# Mutating a minibinder against a Planctomycetota amidase

The target, an N-acetylmuramoyl-L-alanine amidase from Planctomycetota: MPRVPVAKKWKYIVVHHSASPSGSADAFDYFHRVKRGWEGGLGYHFVIGNGHGSGDGQVEVGHRWLYQSHGAHAGQVEYNQRGIGVCLVGNFEEDYPSPQQMANLVALIRELQQLCDVPSENVVLHRHIRDTECPGRNFPYYEVLAQLLR

The starting design, an 86-residue minibinder: MRREEREVEELQREAASAKNDGELRRVAARVLELAERVASEEDEEFAKFLKFLKRLKENGEVPRAMLKDFLEFFLKQLEEKIRRSR

Folding the sequences together gives this model.
Amino acid sequence: MPRVPVAKKWKYIVVHHSASPSGSADAFDYFHRVKRGWEGGLGYHFVIGNGHGSGDGQVEVGHRWLYQSHGAHAGQVEYNQRGIGVCLVGNFEEDYPSPQQMANLVALIRELQQLCDVPSENVVLHRHIRDTECPGRNFPYYEVLAQLLR
Amino acid sequence: MRREEREVEELQREAASAKNDGELRRVAARVLELAERVASEEDEEFAKFLKFLKRLKENGEVPRAMLKDFLEFFLKQLEEKIRRSR
């Protein structure tokens, strides 16, 4: 069967880092479900690997995207219910996203923007909507925006 | 030139010290006025950022932290543009 139609509820794209040097969608799903007791598991809709635990720039699709369900990533109701969570594996307080991670993040955001009619002003960082350092001070927000605003 | 450079420096300080959404949006309005005075048709990238700032200013639901982050970025672009025109 083809995937279900995309729900019309999506209004935002929220960018995160995992704050860990390695990971994958399966690893974070296990951690969220088993270690944190979150029944829904993986809180993000997409995970972009860094070559450690998953492929460098590999975009993994989470079950919350497949089922068009609310996220558990933003720490805020509106942005969980209407925000597509995209998590890059890495700690960008100390390191930088790889070139492949950046290229595939921009490509993913553009696809989601077209699919869900998300304007560029609604492509935000986690720290824009909550008191957190996520996705890290080294995350190059302006580089993403420059490529989206064409 | 010196005048516009001083304006940018003042706006940078005001954006950094803004305490609420209203103060930040007043800074955004002044940044727009300055940017339009120095805008040119040839600088397409600058024009795109200027257009984006207008959208951010007009959208009252944009998070303050996002507006501040973009303003600080845009003011650097504006500063560089003014210095190139010397």
């Amino acid at each position: 069967m083809p995937r279900v139609p995309v729900a019309k509820k999506w209004k935002y794209i929220v960018v995160h880092h995992s704050a860990s040097p390695s990971g994958s969608a399966d690893a974070f799903d296990y951690f969220h479900r088993v270690k944190r007791g979150w029944e829904g598991g993986l809180g993000y809709h997409f995970v972009i690997g860094n070559g450690h635990g998953s492929g460098d720039g590999q975009v993994e699709v989470g079950h919350r995207w497949l089922y068009q369900s609310h996220g558990a990533h933003a720490g805020q109701v509106e942005y969980n219910q209407r925000g597509i969570g995209v998590c890059l594996v890495g700690n960008f307080e100390e390191d930088y996203p790889s070139p492949q991670q950046m290229a595939n993040l921009v490509a993913l955001i553009r696809e989601l923007q077209q699919l869900c009619d998300v304007p560029s002003e609604n492509v935000v960082l986690h720290r824009h909507i909550r008191d957190t350092e996520c996705p890290g001070r080294n995350f190059p927000y302006y580089e993403v925006l420059a490529q989206l605003l064409r | 030139m010196r005048r516009e450079e001083r304006e940018v420096e003042e706006l940078q300080r005001e954006a950094a010290s803004a305490k609420n959404d209203g103060e930040l949006r007043r800074v955004a309005a002044r940044v727009l006025e300055l940017a339009e005075r120095v805008a040119s048709e040839e600088d397409e990238e600058f024009a795109k950022f200027l257009k984006f700032l207008k959208r951010l200013k007009e959208n009252g639901e944009v998070p303050r932290a996002m507006l501040k982050d973009f303003l600080e970025f845009f003011l650097k672009q504006l500063e560089e543009k003014i210095r190139r025109s010397r």

On the target, the site combines a largely hydrophobic helical surface (Tyr142, Leu145, Ala146, Leu149) with a more polar region around Glu121 and His128. The binder meets it with helices 3 and 4 and the loop between them. All structures and effects on binding described here are computed, not measured. Each variant is built from, and compared with, the best design so far, called the incumbent.

## 1. Positions 3, 48 and 66

Mutating arginine 3 to leucine, lysine 48 to asparagine and methionine 66 to histidine makes the design rank far lower. The model can no longer place the binder reliably. In the incumbent, Arg3 has no lasting target contact, Lys48 lies against the target's Leu149 and Arg150, and Met66 against its Glu121, Val124 and His128. This variant alone cannot apportion the blame.

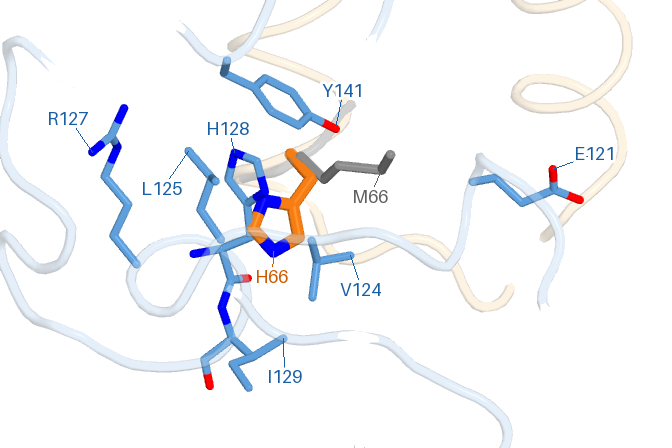
Methionine 66 to histidine, overlaid on the earlier pose near target Glu121, Val124 and His128, with the old side chain gray, the new one orange and target residues blue. Each close-up shows one of several predicted models, with close polar atoms joined by dashes; the text follows the consensus of the predictions, so the two can differ.

## 2. Position 17

Serine 17 to arginine leaves the ranking essentially unchanged. Neither side chain engages the target from this spot on helix 1, and the serine stays.

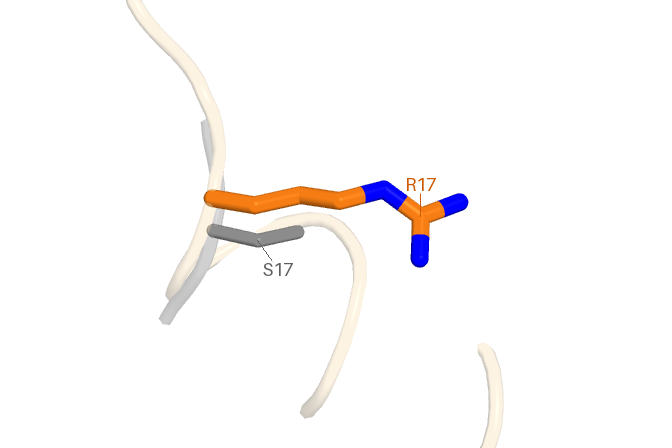
Serine 17 to arginine, with no target residue near enough to show.

## 3. Position 66

With methionine 66 to histidine alone, predicted binding is much weaker. This helix 4 residue keeps its contact with the target's His128 and gains a hydrogen bond to Tyr141, but loses Glu121 and Val124. A rigid ring probably fits poorly where a flexible chain lay, which could also account for the first variant.

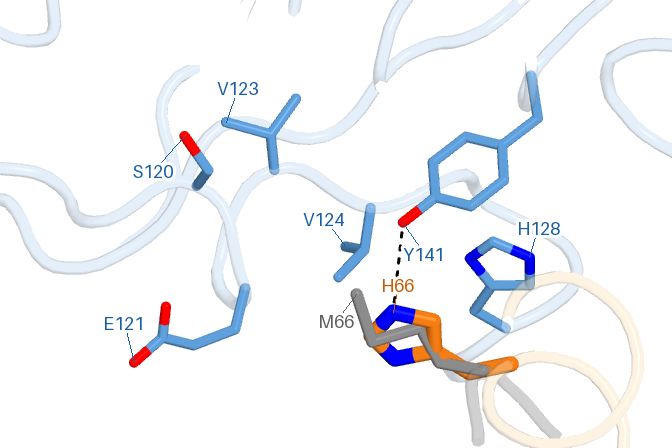
Methionine 66 to histidine among target Glu121, Val124, His128 and Tyr141.

## 4. Positions 45, 55 and 61

Glutamate 45 to glutamine, arginine 55 to lysine and glutamate 61 to proline together rank lower. Position 45 only grazes the target's Ala146 either way. The salt bridges from Arg55 to target Glu121 and from Glu61 to target Lys11 both disappear. Their loss may outweigh a new hydrogen bond from binder Asn59 to Glu121.

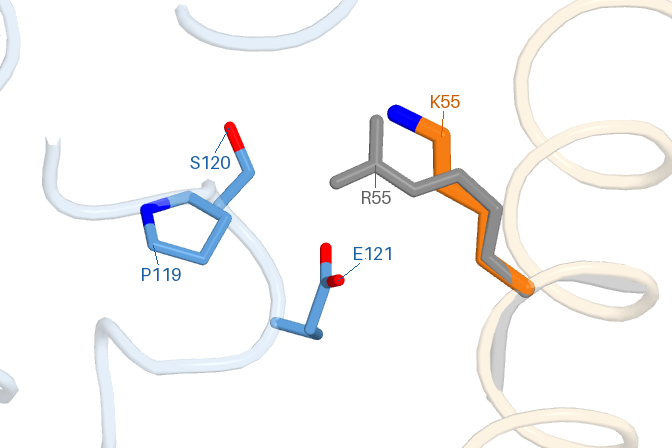
Arginine 55 to lysine beside target Ser120 and Glu121.

## 5. Position 70

Phenylalanine 70 to tyrosine makes the design less likely to bind, by the model. Both rings rest against the target's Leu145, so the contacts do not explain the drop. The added hydroxyl may be hard to accommodate in nonpolar surroundings.

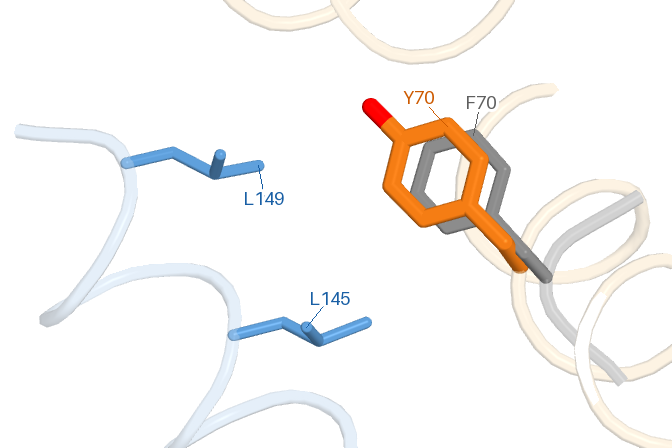
Phenylalanine 70 to tyrosine near target Leu145 and Leu149.

## 6. Position 52

Phenylalanine 52 to histidine ranks higher and gives a new incumbent. From helix 3, either ring touches the target's Ser120, Glu121, Leu145 and Leu149. No new contact explains the gain, but a smaller, polar ring plausibly suits this boundary between a polar loop and two leucines.

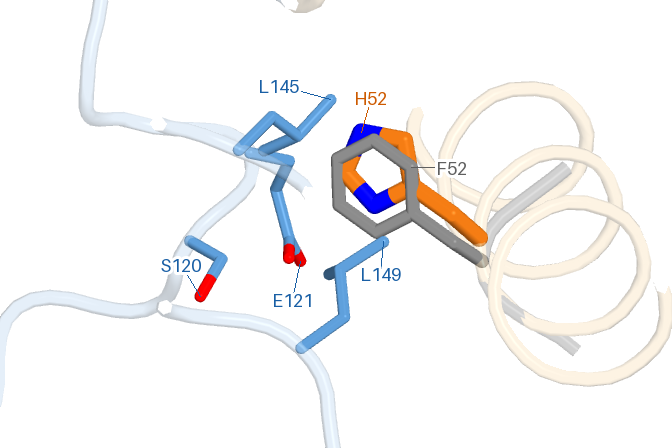
Phenylalanine 52 to histidine among target Ser120, Glu121, Leu145 and Leu149.

## 7. Positions 48, 50 and 69

Combining lysine 48 to asparagine, leucine 50 to isoleucine and aspartate 69 to glutamate leaves predicted binding about the same. Asn48 gives up the target's Arg150 but hydrogen-bonds to the backbone of Leu149, while position 50 stays out of the interface. Glu69 reaches a salt bridge with target Arg127 and keeps the hydrogen bond to His128, but loses the side-chain bond to Tyr142. These exchanges may cancel, and none is retained.

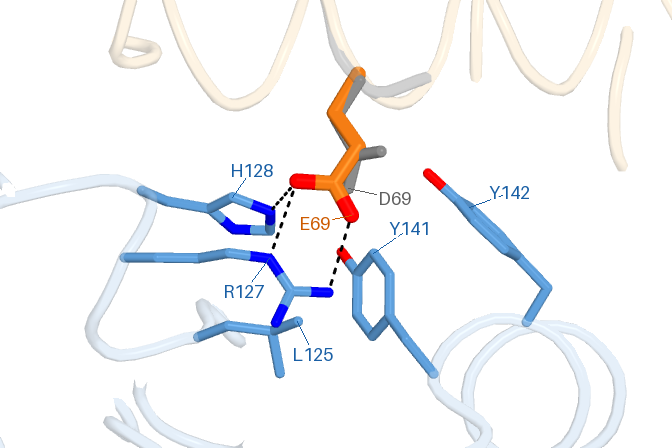
Aspartate 69 to glutamate near target Arg127, His128 and Tyr142.

## 8. Position 70

The design ranks far lower with phenylalanine 70 to leucine. The incumbent's Phe70 nestles against the target's Tyr142 and Leu145, its backbone hydrogen-bonded to Tyr142. With leucine, the binder's placement becomes uncertain. Since tyrosine also fares worse, the position appears to need a ring that is both aromatic and nonpolar.

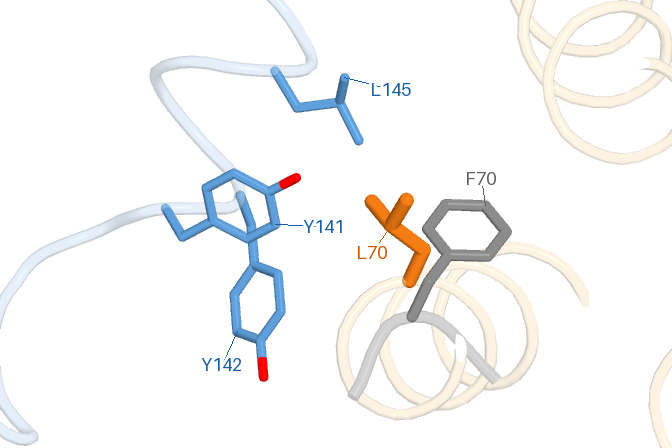
Phenylalanine 70 to leucine near target Tyr141, Tyr142 and Leu145.

## 9. Position 81

Lysine 81 to valine has no appreciable effect on rank and is not kept. Neither residue makes a lasting target contact from the far end of helix 4. Binder Met66 loses touch with target Val124, at no evident cost.

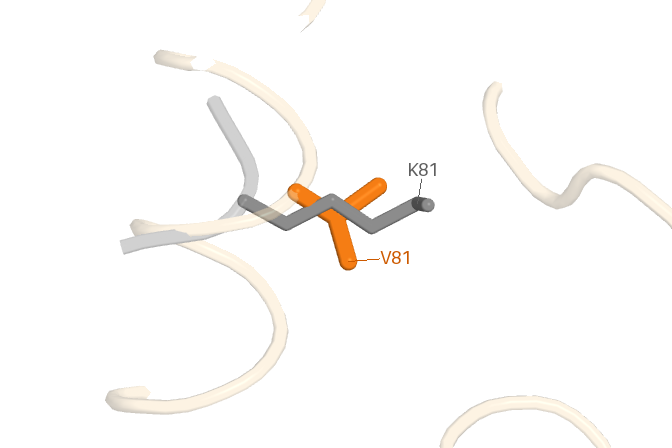
Lysine 81 to valine, with no target residue in range.

## 10. Position 48

Predicted binding weakens with lysine 48 to histidine. The ring keeps the target's Leu149 but loses Arg150, and binder Asp69 shifts its packing from Tyr142 to His128. Asparagine also loses Arg150 in variant 7 without a net penalty, so that loss is an incomplete explanation.

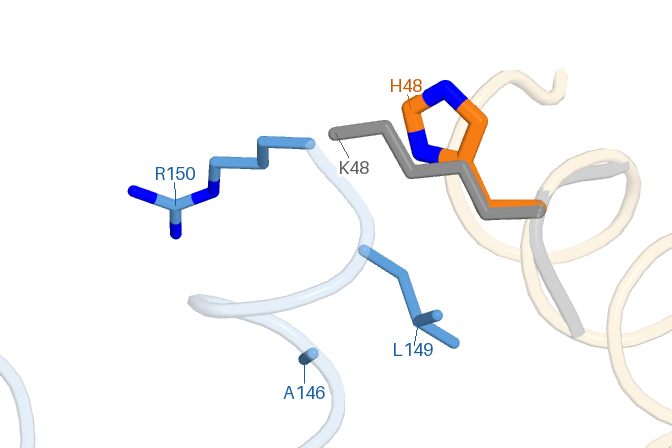
Lysine 48 to histidine beside target Ala146, Leu149 and Arg150.

## 11. Positions 55, 61 and 73

A variant carrying arginine 55 to lysine, glutamate 61 to leucine and phenylalanine 73 to leucine is far less likely to bind, by the model. The salt bridges to the target's Glu121 and Lys11 vanish again, and Leu73 touches Tyr141 and Tyr142 where an aromatic ring met Tyr142.

The interface also rearranges. Binder Asp69 trades its hydrogen bonds to Tyr142 for a salt bridge with Arg127, binder His52 leaves Leu145, and binder Glu45 and Phe49 pick up Tyr142. No single mutation can be held responsible.

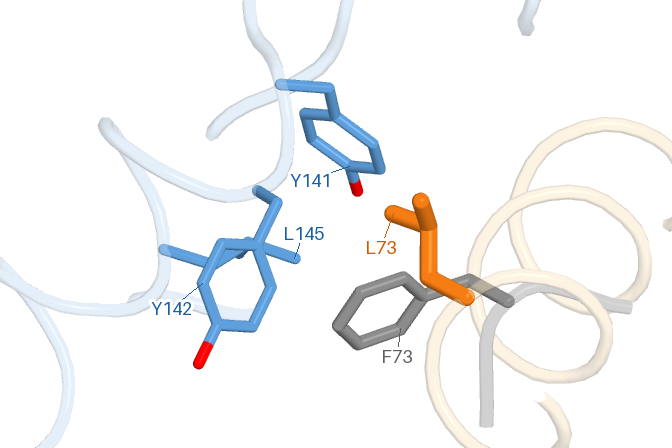
Phenylalanine 73 to leucine near target Tyr141, Tyr142 and Leu145.

## 12. Position 73

Phenylalanine 73 to tryptophan strengthens predicted binding, and this variant becomes the incumbent. The target partner is still Tyr142, which the broader indole ring probably covers better. The gain comes despite binder Met66 losing Val124 and binder Phe70 losing Leu145.

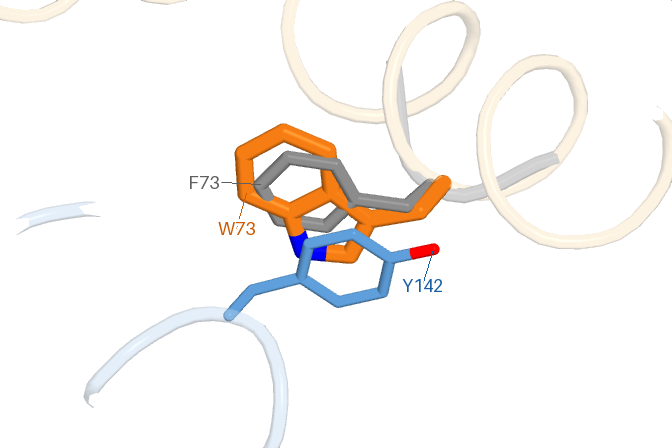
Phenylalanine 73 to tryptophan against target Tyr142.

## 13. Positions 48, 59 and 66

Lysine 48 to asparagine, asparagine 59 to lysine and methionine 66 to glutamine together rank higher, and all three are carried forward. Lys59 hydrogen-bonds to the target's Asn122, which Asn59 only brushed. Gln66 stays against His128 and adds a hydrogen bond to the backbone of Glu121. Unlike histidine, glutamine offers polarity on a flexible chain of about methionine's length.

Asn48 keeps Leu149 but gives up Arg150 and a hydrogen bond to the Ala146 backbone. Elsewhere in the binder, His52 loses Ser120, Leu56 loses Glu121, and Arg55 no longer forms its salt bridge. The new hydrogen bonds may outweigh these losses, but the credit belongs to the set.

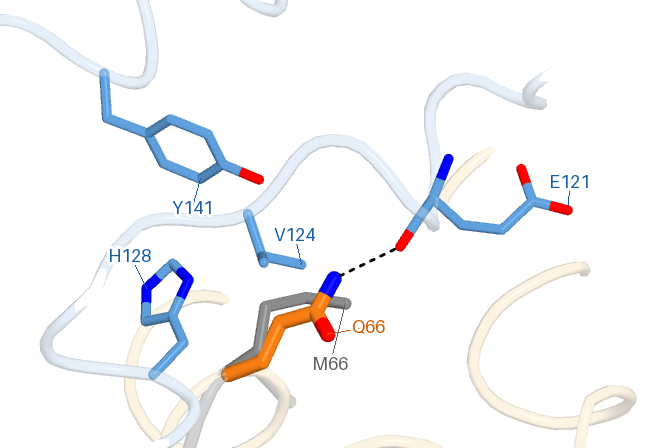
Methionine 66 to glutamine among target Glu121, Val124, His128 and Tyr141.

## 14. Position 49

Phenylalanine 49 to leucine lowers the rank. The ring on helix 3 spans the target's Leu145, Ala146 and Leu149, whereas leucine scarcely reaches Leu149. The lost hydrophobic coverage is the likely cause, and regaining contacts elsewhere, including the salt bridge from binder Arg55, does not compensate.

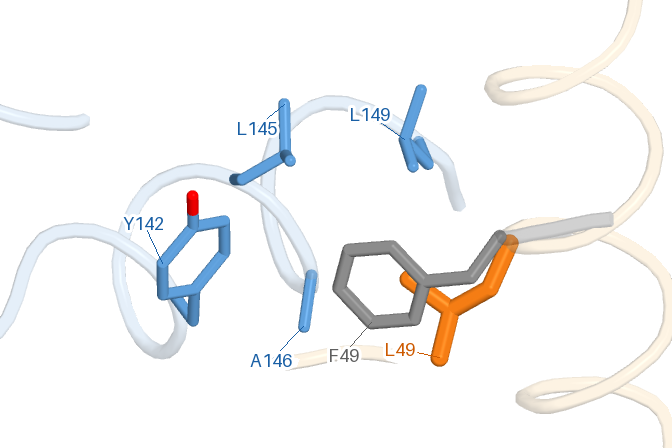
Phenylalanine 49 to leucine near target Leu145, Ala146 and Leu149.

## 15. Position 69

By the model, aspartate 69 to glutamate alone is about as likely to bind as the incumbent. Both acids hydrogen-bond to the target's His128 and Tyr142, and glutamate adds a salt bridge with Arg127. The cost of ordering a longer side chain may offset that attraction. Aspartate remains.

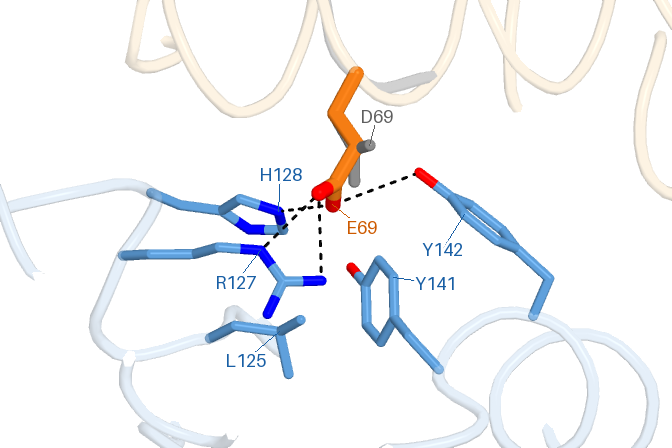
Aspartate 69 to glutamate beside target Arg127, His128 and Tyr142.

## 16. Position 59

Lysine 59 to arginine ranks level with the incumbent. Arginine keeps the hydrogen bond to the target's Asn122 and adds a salt bridge with Glu121, but also approaches the positively charged Lys11. Attraction and repulsion may balance, and lysine stays.

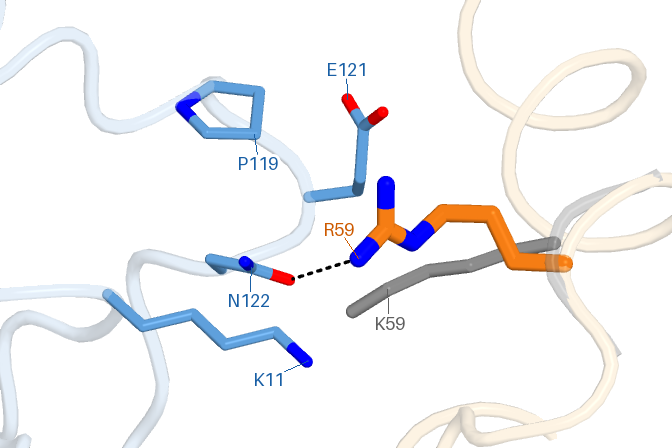
Lysine 59 to arginine near target Lys11, Glu121 and Asn122.

## What the target wants from a binder

The best design is variant 13: MRREEREVEELQREAASAKNDGELRRVAARVLELAERVASEEDEEFANFLKHLKRLKEKGEVPRAQLKDFLEWFLKQLEEKIRRSR

It carries Asn48, His52, Lys59, Gln66 and Trp73, ranks far above the start, and has a confidently predicted interface.

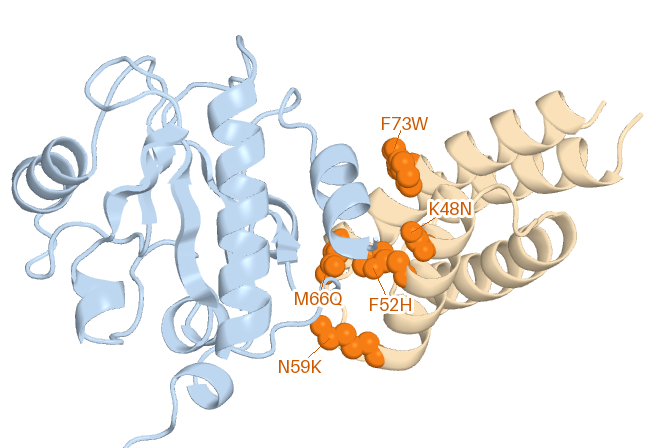
The final complex, with the target pale blue, the binder pale orange and side chains that differ from the start as orange spheres.

The predictions favor aromatic side chains against the target's hydrophobic helix: Phe49 over Leu145, Ala146 and Leu149, with Phe70 and Trp73 against Tyr142. Where that surface meets the Glu121 loop, they prefer histidine to phenylalanine at binder position 52.

In the polar region, they favor hydrogen-bonding side chains: aspartate or glutamate at 69 for the target's His128 and Tyr142, lysine or arginine at 59 for Asn122, and glutamine at 66 for the Glu121 backbone. The support for Lys59 and Gln66, as for Asn48 beside Leu149, rests on their improvement as a group.

They disfavor leucine at 49 or 70, tyrosine at 70, and histidine at 48 or 66. Changing Arg55 and Glu61 together also warrants caution, though neither is tested alone. Extra salt bridges from 59 or 69 bring no predicted benefit, nor do the mutations tried away from the interface at 17 and 81.